# Designing an antibody Fv against leucyl/phenylalanyl-tRNA--protein transferase

The target is leucyl/phenylalanyl-tRNA--protein transferase (aat) from Deinococcus radiodurans: MLAHMPAARTFLQHPDPLTREIAEGYAGGSFLMDNGDGLRWYGVPGRALVPLTEDAGLHVARRMRRELKHFRPSVDLAFDEVIAGCRGHLPGSPERDGEWISDELVEIYQHLHTTGLAHSFEVWQGDELAGGVLGLALGGAFIAESKFHRLTNGSKAALIHLAEHLDRQGFALLDAQIQNPHLATLGVYEVTDKEYRRLLRRALALDVEL

The starting Fv, numbered sequentially along each chain: VH: QVQLQESGPGLVKPSQTLSLTCSFSGFSLSTEGVYVGWIRQPSGKGLEWLAYIYWDDDKSYNPSLKSRLTISKDTSKNQVSLKITSVTAADTAVYFCARDLEYDFRGWYKFDYWGQGTLVTVSS VL: DIQMTQSTSSLSASVGDRVTITCRASQGISNYLSWYQQKPGKAVKLLIYKASTLQSGVPSRFSGSGSGTDYTLTISSLQQEDFATYFCQQYYNYPWTFGQGTKLEIK

Folding the sequences together gives this model.
């Protein structure tokens, strides 16, 4: 058994200045976007959280539960492809309106992947990448930055498999930032910014790995 | 090209069930992220959303009307249907269907295509 | 729910005028706002999304601006076909809500 620092403290005290800066922004409850006017830190008054289990409120329809068996999950096997999918640049992925992942942000995610903060979660059908989630793992919090699909239900399957994986690994928080009507049907709920920061602080104290 | 068209009965008597159909072309409701919504506009009033149905058959209903609304789809026919039970004069409105796409946690959602609307009058 | 308020219910103007229509949200919506044009008997037309992005096929005389809670639709030189009702919609948080509309009438 190796003695090591809690994962969040590892990044908040990381020798790489960029990793430290990004970790500090997310630990403070902000998230990074480029909406055509450069990189900026964003916050929302109501933060969208994904329940990790059906008992906690995640809604998985019976048909979707059967379909999940056809999607095989993985971690960090196709990071660059997941980024490309999230930008609509992967063959078979829908084109994206209002792209917020700029070339600069891609370079940041790639860098954060080399330092262990940024990750990809993939789902496969056979040898085909069906969908995925790009995100940051900071202590017991996973900040889901973007998702995509190549095959029908690949994005939804990736999110549900991710929630189940995070639960198994002992994570406390799956953060989707901004609520929308479809996320609400899956049991995604909002908390106030104050409550989010409280939940985040507790999640950051956990020593878990993706 | 994307097109949507509503069809409905025109005139409905109070207490009956109003049935509406949205027929569309240029997209499929089997494509992940696609959804169709019903929105109505009473004469001289603002727009009121009624229900959405998603590619995965999940549904959202306006809470103030939920007990009277049923939305469904037939993906093979490119149709979405809405039923409103126990109608009253307050249900007199122009009814629209509209499409949107949802792909991401931080996407830019908009209803980019709408039908022309169909007037439904509830009158004895 | 986030309330969208268009303080002016109708506005009179002449062809060639510069017209602005305003929309206020009850809380910040981070530019998650669309503008629509409605004419009787016609499909509703999306003009602007993301507060300022012009939808494909919409004339360049239409523009959008604003941030936070305060947003504007501007028509730089009013044309005869622009007499219609204009409304905003936020899509920042569910449920998505609409302004009550501003009717643009000939003076």
């Amino acid at each position: 058994m190796l003695a090591h620092m809690p994962a969040a403290r590892t990044f908040l005290q990381h020798p790489d200045p960029l990793t430290r800066e990004i970790a500090e922004g997310y630990a403070g409850g902000s998230f990074l976007m480029d909406n055509g006017d450069g990189l900026r830190w964003y916050g929302v008054p109501g933060r969208a959280l994904v329940p990790l289990t059906e008992d906690a409120g995640l809604h998985v329809a019976r048909r979707m539960r059967r379909e999940l068996k056809h999607f095989r999950p993985s971690v960090d096997l196709a990071f660059d492809e997941v980024i490309a999918g999230c930008r609509g640049h992967l063959p078979g992925s829908p084109e994206r309106d209002g792209e917020w992942i700029s070339d600069e942000l891609v370079e940041i995610y790639q860098h954060l992947h080399t330092t262990g903060l940024a990750h990809s979660f993939e789902v496969w059908q056979g040898d085909e990448l069906a969908g995925g989630v790009l995100g940051l793992a900071l202590g017991g919090a996973f900040i889901a930055e973007s998702k995509f699909h190549r095959l029908t239900n690949g994005s939804k399957a990736a999110l549900i498999h991710l929630a189940e994986h995070l639960d198994r690994q002992g994570f406390a928080l799956l953060d989707a930032q901004i609520q929308n009507p479809h996320l609400a049907t899956l049991g995604v709920y909002e908390v106030t910014d104050k409550e989010y920061r409280r939940l985040l602080r507790r999640a950051l104290a956990l020593d878990v790995e993706l | 090209q994307v097109q949507l068209q509503e069809s409905g009965p025109g005139l409905v008597k109070p207490s009956q069930t109003l049935s509406l159909t949205c027929s569309f072309s240029g997209f499929s409701l089997s494509t992940e992220g696609v959804y169709v919504g019903w929105i109505r506009q009473p004469s001289g009033k603002g727009l009121e959303w009624l229900a959405y149905i998603y590619w995965d058959d999940d549904k959202s209903y306006n809470p103030s009307l939920k007990s009277r609304l049923t939305i469904s789809k037939d993906t093979s026919k490119n149709q979405v249907s809405l039923k409103i039970t126990s109608v009253t004069a307050a249900d007199t409105a122009v009814y629209f269907c509209a499409r949107d796409l949802e792909y991401d946690f931080r996407g830019w959602y908009k209803f980019d295509y709408w039908g022309q609307g169909t007037l439904v009058t509830v009158s004895s | 729910d986030i309330q969208m308020t268009q303080s002016t219910s109708s506005l009179s103007a002449s062809v060639g005028d510069r017209v602005t229509i305003t929309c206020r949200a009850s809380q910040g919506i981070s530019n998650y706002l669309s503008w629509y044009q409605q004419k009787p008997g016609k499909a509703v037309k999306l003009l602007i999304y993301k507060a300022s992005t012009l939808q494909s096929g919409v004339p360049s005389r239409f523009s959008g601006s604003g941030s936070g809670t305060d947003y504007t639709l501007t028509i730089s030189s009013l044309q005869q076909e622009d007499f219609a009702t204009y409304f905003c919609q936020q899509y920042y948080n569910y449920p998505w809500t609409f302004g009550q509309g501003t009717k643009l009438e000939i003076k």

Every structure here is a prediction, and every outcome is computed from those structures rather than measured.

## Mutant 1

Q: Heavy E32 hydrogen-bonds to target H149 and the N153–K156 backbone, heavy D58 pairs with target K156, heavy Y103 touches target R96, and heavy F105 nestles among target A144, L159, A176 and L183. What do heavy E32D, D58Y, Y103H and F105Y do together?

A: The mutant scores far below the start, and the model cannot place it reliably. Burying a hydroxyl in a largely hydrophobic pocket may contribute, though no substitution is isolated.

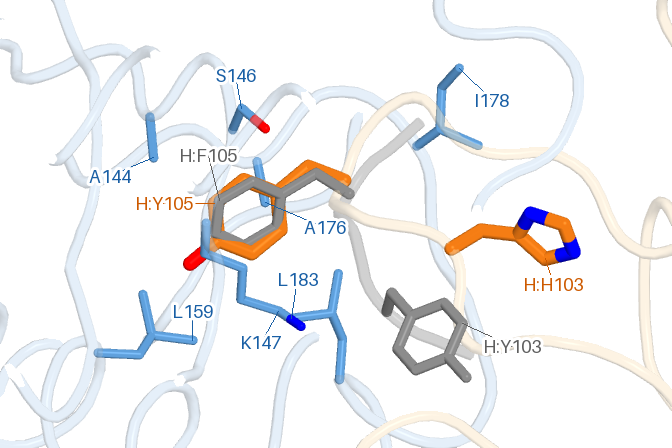
Heavy F105Y and Y103H with target A144, L159 and L183; old side chains are gray, new ones orange and target residues blue. These views use one predicted model apiece and draw its polar contacts as dashes; the text goes by what most predictions agree on, which may be fewer bonds.

## Mutant 2

Q: Heavy D104 pairs with target R96 and hydrogen-bonds to target W100 and S146, while light Y92 rests against target V44 and P45. How do heavy E32T, D58Y and D104W fare with light Y92W?

A: Binding is far less likely, by the model, so the start stays. No dependable complex emerges; removing three acids plausibly dismantles their polar contacts.

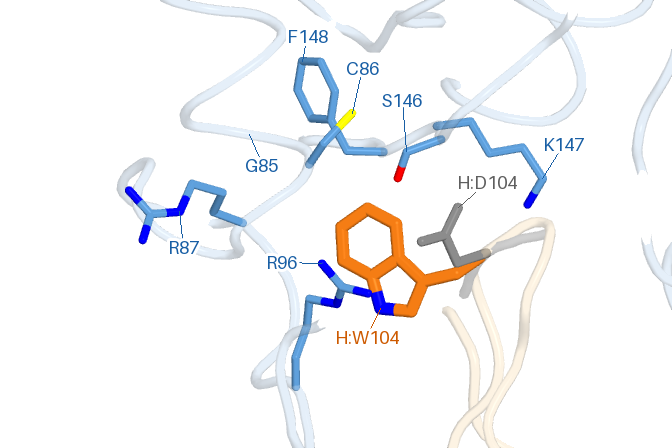
Heavy D104W with target R96, S146 and K147.

## Mutant 3

Q: Heavy K110 pairs with target D97, and light N93 hydrogen-bonds to target E190. Heavy Y35 and light T53 make no lasting contact. What follows from heavy Y35G and K110Y with light T53K and N93K?

A: The set is predicted to be helpful and becomes the best design so far. Light K93 forms a salt bridge with target E190 and touches target P45. Heavy Y110 only grazes target D97, light K53 brushes target N35 and G36, and heavy G35 stays out of contact. The new charge pair is a plausible cause, although another is lost.

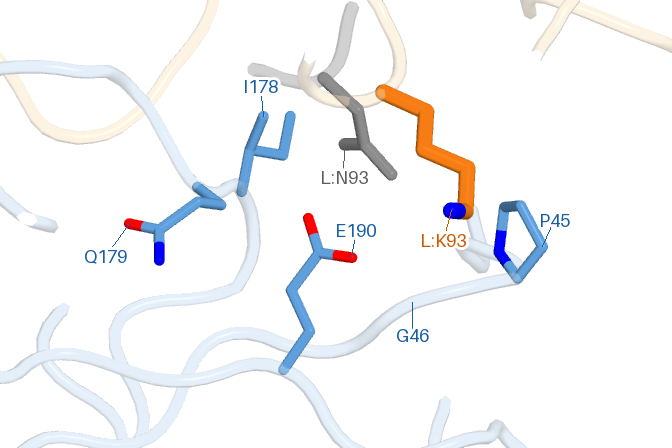
Light N93K with target P45 and E190.

## Mutant 4

Q: Heavy D58 still pairs with target K156, heavy F105 fills its pocket, and light Y49, in the framework, touches target D97. What about heavy D58H and F105H with light Y49H?

A: They are predicted to be very harmful and are dropped. The model finds no trustworthy placement. Histidine probably replaces neither aspartate's charge nor phenylalanine's nonpolar surface.

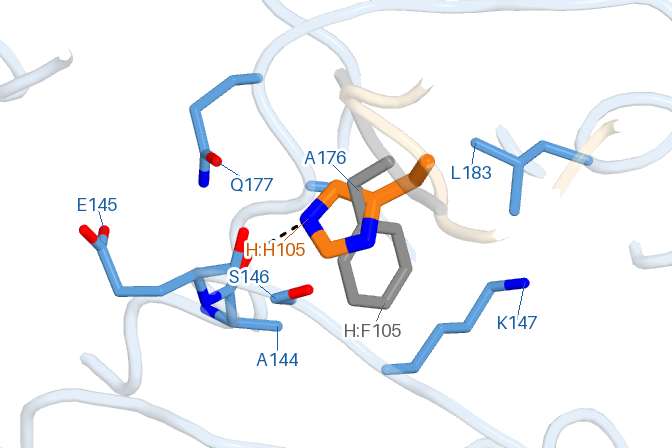
Heavy F105H with target A144, A176 and L183.

## Mutant 5

Q: Heavy D58, in CDR-H2, contacts target K156 and T185, heavy Y110 grazes target D97, and light S30 touches target Y42. Where do heavy D58E and Y110E with light S30T lead?

A: This mutant scores above the best design so far and replaces it. Heavy E58 keeps both partners and adds a hydrogen bond to target H59, while light T30 stays against target Y42. Glutamate's extra reach may outweigh placing heavy E110 near the like charge of target D97.

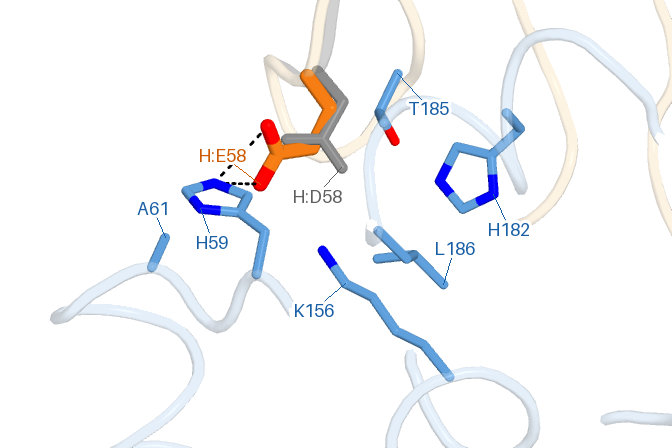
Heavy D58E with target H59, K156 and T185.

## Mutant 6

Q: Heavy E58 now contacts target H59, K156 and T185. What happens with heavy E58D alone?

A: The mutant is less likely to bind, by the model, so glutamate stays. Aspartate still pairs with target K156 and hydrogen-bonds to target T185, but misses target H59. With the charge unchanged, length is the likely difference.

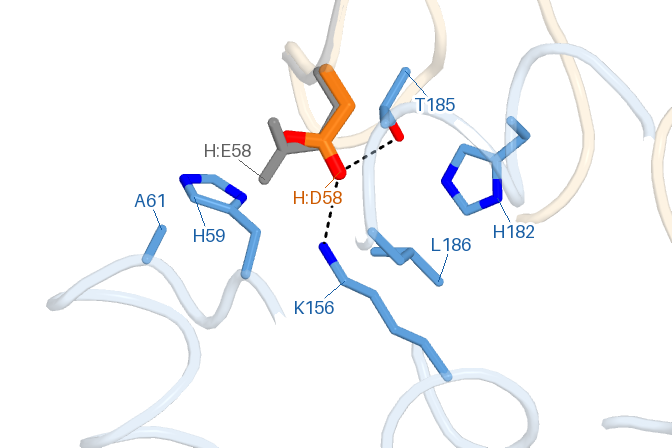
Heavy E58D with target H59, K156 and T185.

## Mutant 7

Q: Heavy W108 currently has no stable contact. Light Y94 lies against target Q179 and P181, and light W96 against target N180 and P181. What comes of heavy W108Y with light Y94W and W96Y?

A: The trio scores slightly above the best design so far and is carried forward. Heavy Y108 lies along target D97–W100, light W94 keeps the same neighbors, and light Y96 touches target P181 and hydrogen-bonds to the target Q179 backbone. Either new tyrosine could explain the small gain.

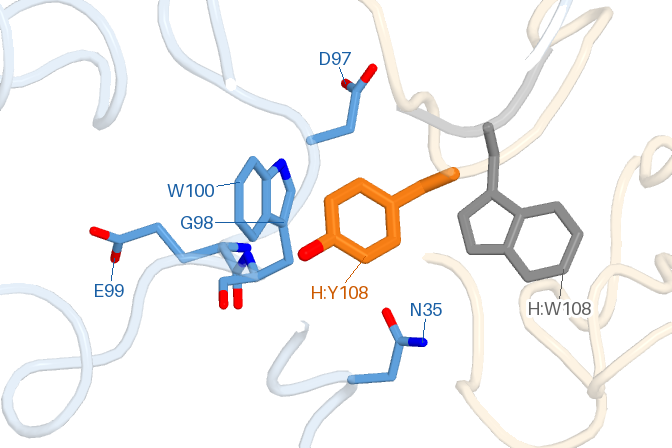
Heavy W108Y with target D97, G98, E99 and W100.

## Mutant 8

Q: With heavy E58 reaching target H59 and heavy Y108 along target D97–W100, how do heavy E58D and Y108W fare?

A: The pair is predicted to be harmful and is discarded. The bond to target H59 disappears, and heavy W108 touches only target D97. Given mutant 6, the shorter acid may be explanation enough.

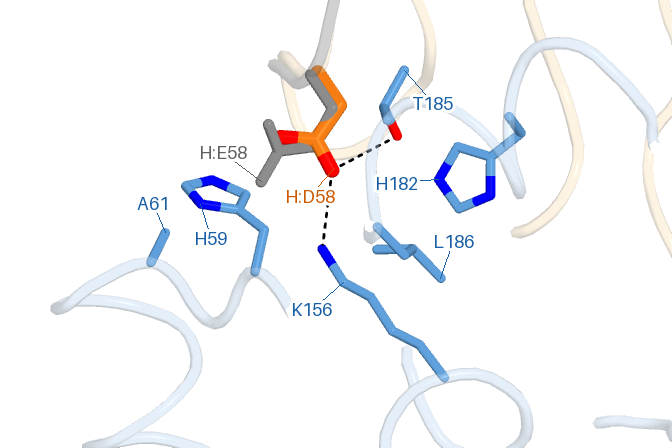
Heavy E58D beside target H59, K156 and T185.

## Mutant 9

Q: Heavy W55 hydrogen-bonds to target N153 and leans on target K156 and H182. Heavy E58 pairs with target K156, and light W94 covers target Q179 and P181. What do heavy W55S and E58H with light W94A do?

A: The mutant scores far below the best design so far, which stands. Heavy S55 loses contact, light A94 hardly reaches target P181, and heavy H58 touches target P181 and T185 without glutamate's polar bonds. Losing two large rings and a charge probably strips away too much interface.

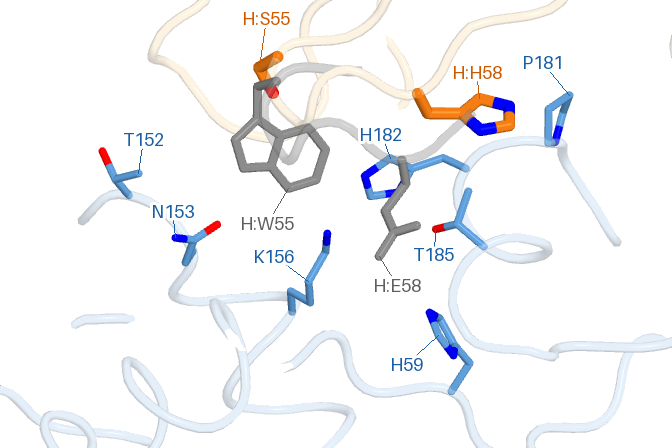
Heavy E58H and W55S with target H59, N153, K156 and H182.

## Mutant 10

Q: Light Y96 bonds to the target Q179 backbone, heavy E58 reaches target H59, and heavy Y108 lines target D97–W100. What if light Y96R joins heavy E58D and Y108W?

A: By the model, binding is less likely, and none is kept. Light R96 touches target P181 without the backbone bond, heavy W108 shifts to target I178, and heavy D58 again misses target H59. The lost hydrogen bonds may be responsible; arginine's own effect is unresolved.

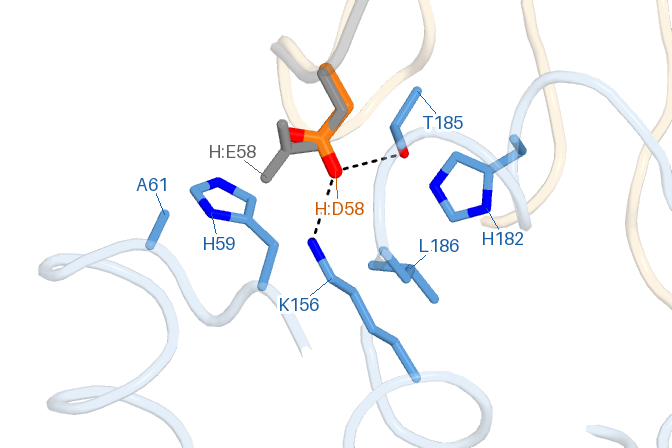
Heavy E58D near target H59, K156 and T185.

## Mutant 11

Q: In CDR-H3, heavy D100 and E110 only skim target P181, while heavy Y108 lines target D97–W100. What is the effect of heavy D100Y, Y108W and E110D?

A: They are predicted to be slightly helpful, giving a new best design so far. Heavy Y100 rests on target P181, heavy W108 meets target R96 and E99, and heavy D110 forms a salt bridge with target R96. These gains may narrowly offset losses elsewhere, including the bridge from heavy E58 to target K156.

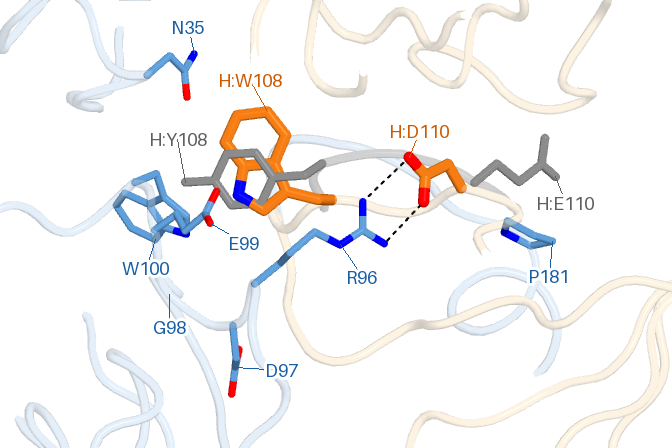
Heavy Y108W and E110D with target R96, E99 and P181.

## Mutant 12

Q: Light K50, in CDR-L2, touches and hydrogen-bonds to target N35. What does light K50R do?

A: It is predicted to be harmless but brings no gain, so lysine stays. Arginine keeps the hydrogen bond and touches target M33, suggesting that either long, basic side chain serves.

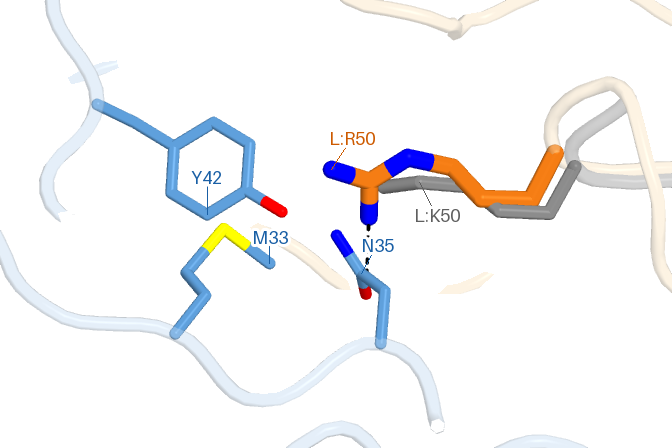
Light K50R with target M33, N35 and Y42.

## Mutant 13

Q: Heavy Y109 grazes target N180, and light K50 bonds to target N35. How does heavy Y109P fare alongside light K50R?

A: The pair scores about level with the best design so far and is not adopted. Heavy P109 makes no lasting contact, and light R50 keeps the bond. The tyrosine seems dispensable by this stage.

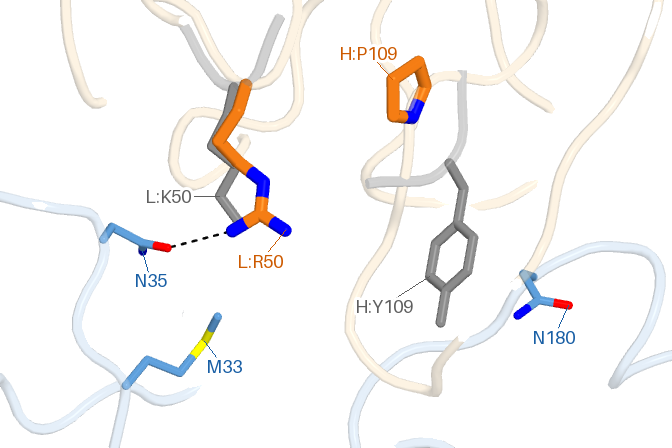
Light K50R and heavy Y109P with target M33, N35 and N180.

## Mutant 14

Q: And heavy Y109P alone, replacing the tyrosine that grazes target N180?

A: This mutant is slightly more likely to bind, by the model, and is kept. Proline has no stable target contact, though heavy D104 gains packing against target R96. Proline may stiffen CDR-H3, but the contacts do not explain why mutant 13 shows no such gain.

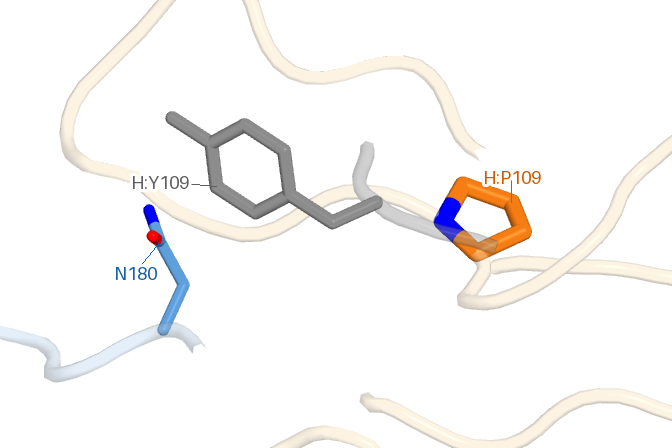
Heavy Y109P with target N180.

## What this target wants

The best design overall combines mutants 3, 5, 7, 11 and 14, has a confidently predicted interface, and scores far above the start: VH: QVQLQESGPGLVKPSQTLSLTCSFSGFSLSTEGVGVGWIRQPSGKGLEWLAYIYWDDEKSYNPSLKSRLTISKDTSKNQVSLKITSVTAADTAVYFCARYLEYDFRGWPDFDYWGQGTLVTVSS VL: DIQMTQSTSSLSASVGDRVTITCRASQGITNYLSWYQQKPGKAVKLLIYKASKLQSGVPSRFSGSGSGTDYTLTISSLQQEDFATYFCQQYYKWPYTFGQGTKLEIK

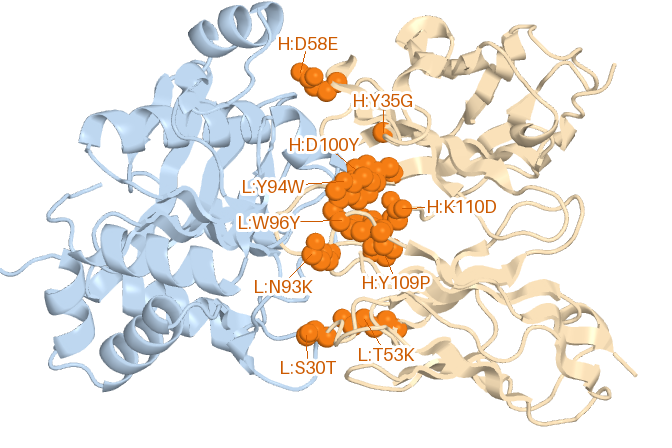
The final complex, with the target pale blue, the binder pale orange and side chains that differ from the start as orange spheres.

The predictions favor preserving the core of CDR-H3: nonpolar heavy F105 in its pocket, acidic heavy E102 and D104 facing target K147 and R96, and basic heavy R106 facing target E145. They also favor keeping heavy E32 against the target N153–K156 backbone and heavy W55 beside target H182. This advice rests on modelled contacts and grouped substitutions.

The clearest isolated preference is glutamate over aspartate at heavy 58, probably to reach target H59. Favored combinations also put light K93 opposite target E190 and surround target P181 with the aromatic rings of heavy Y100, light W94 and light Y96. Heavy 108 accommodates tyrosine or tryptophan, light 50 lysine or arginine, and proline has a slight edge at heavy 109 when light K50 is kept.

The predictions disfavor combinations that put polar rings at heavy 105, remove the acids at heavy 32, 58 and 104, or shrink the rings at heavy 55 and light 94.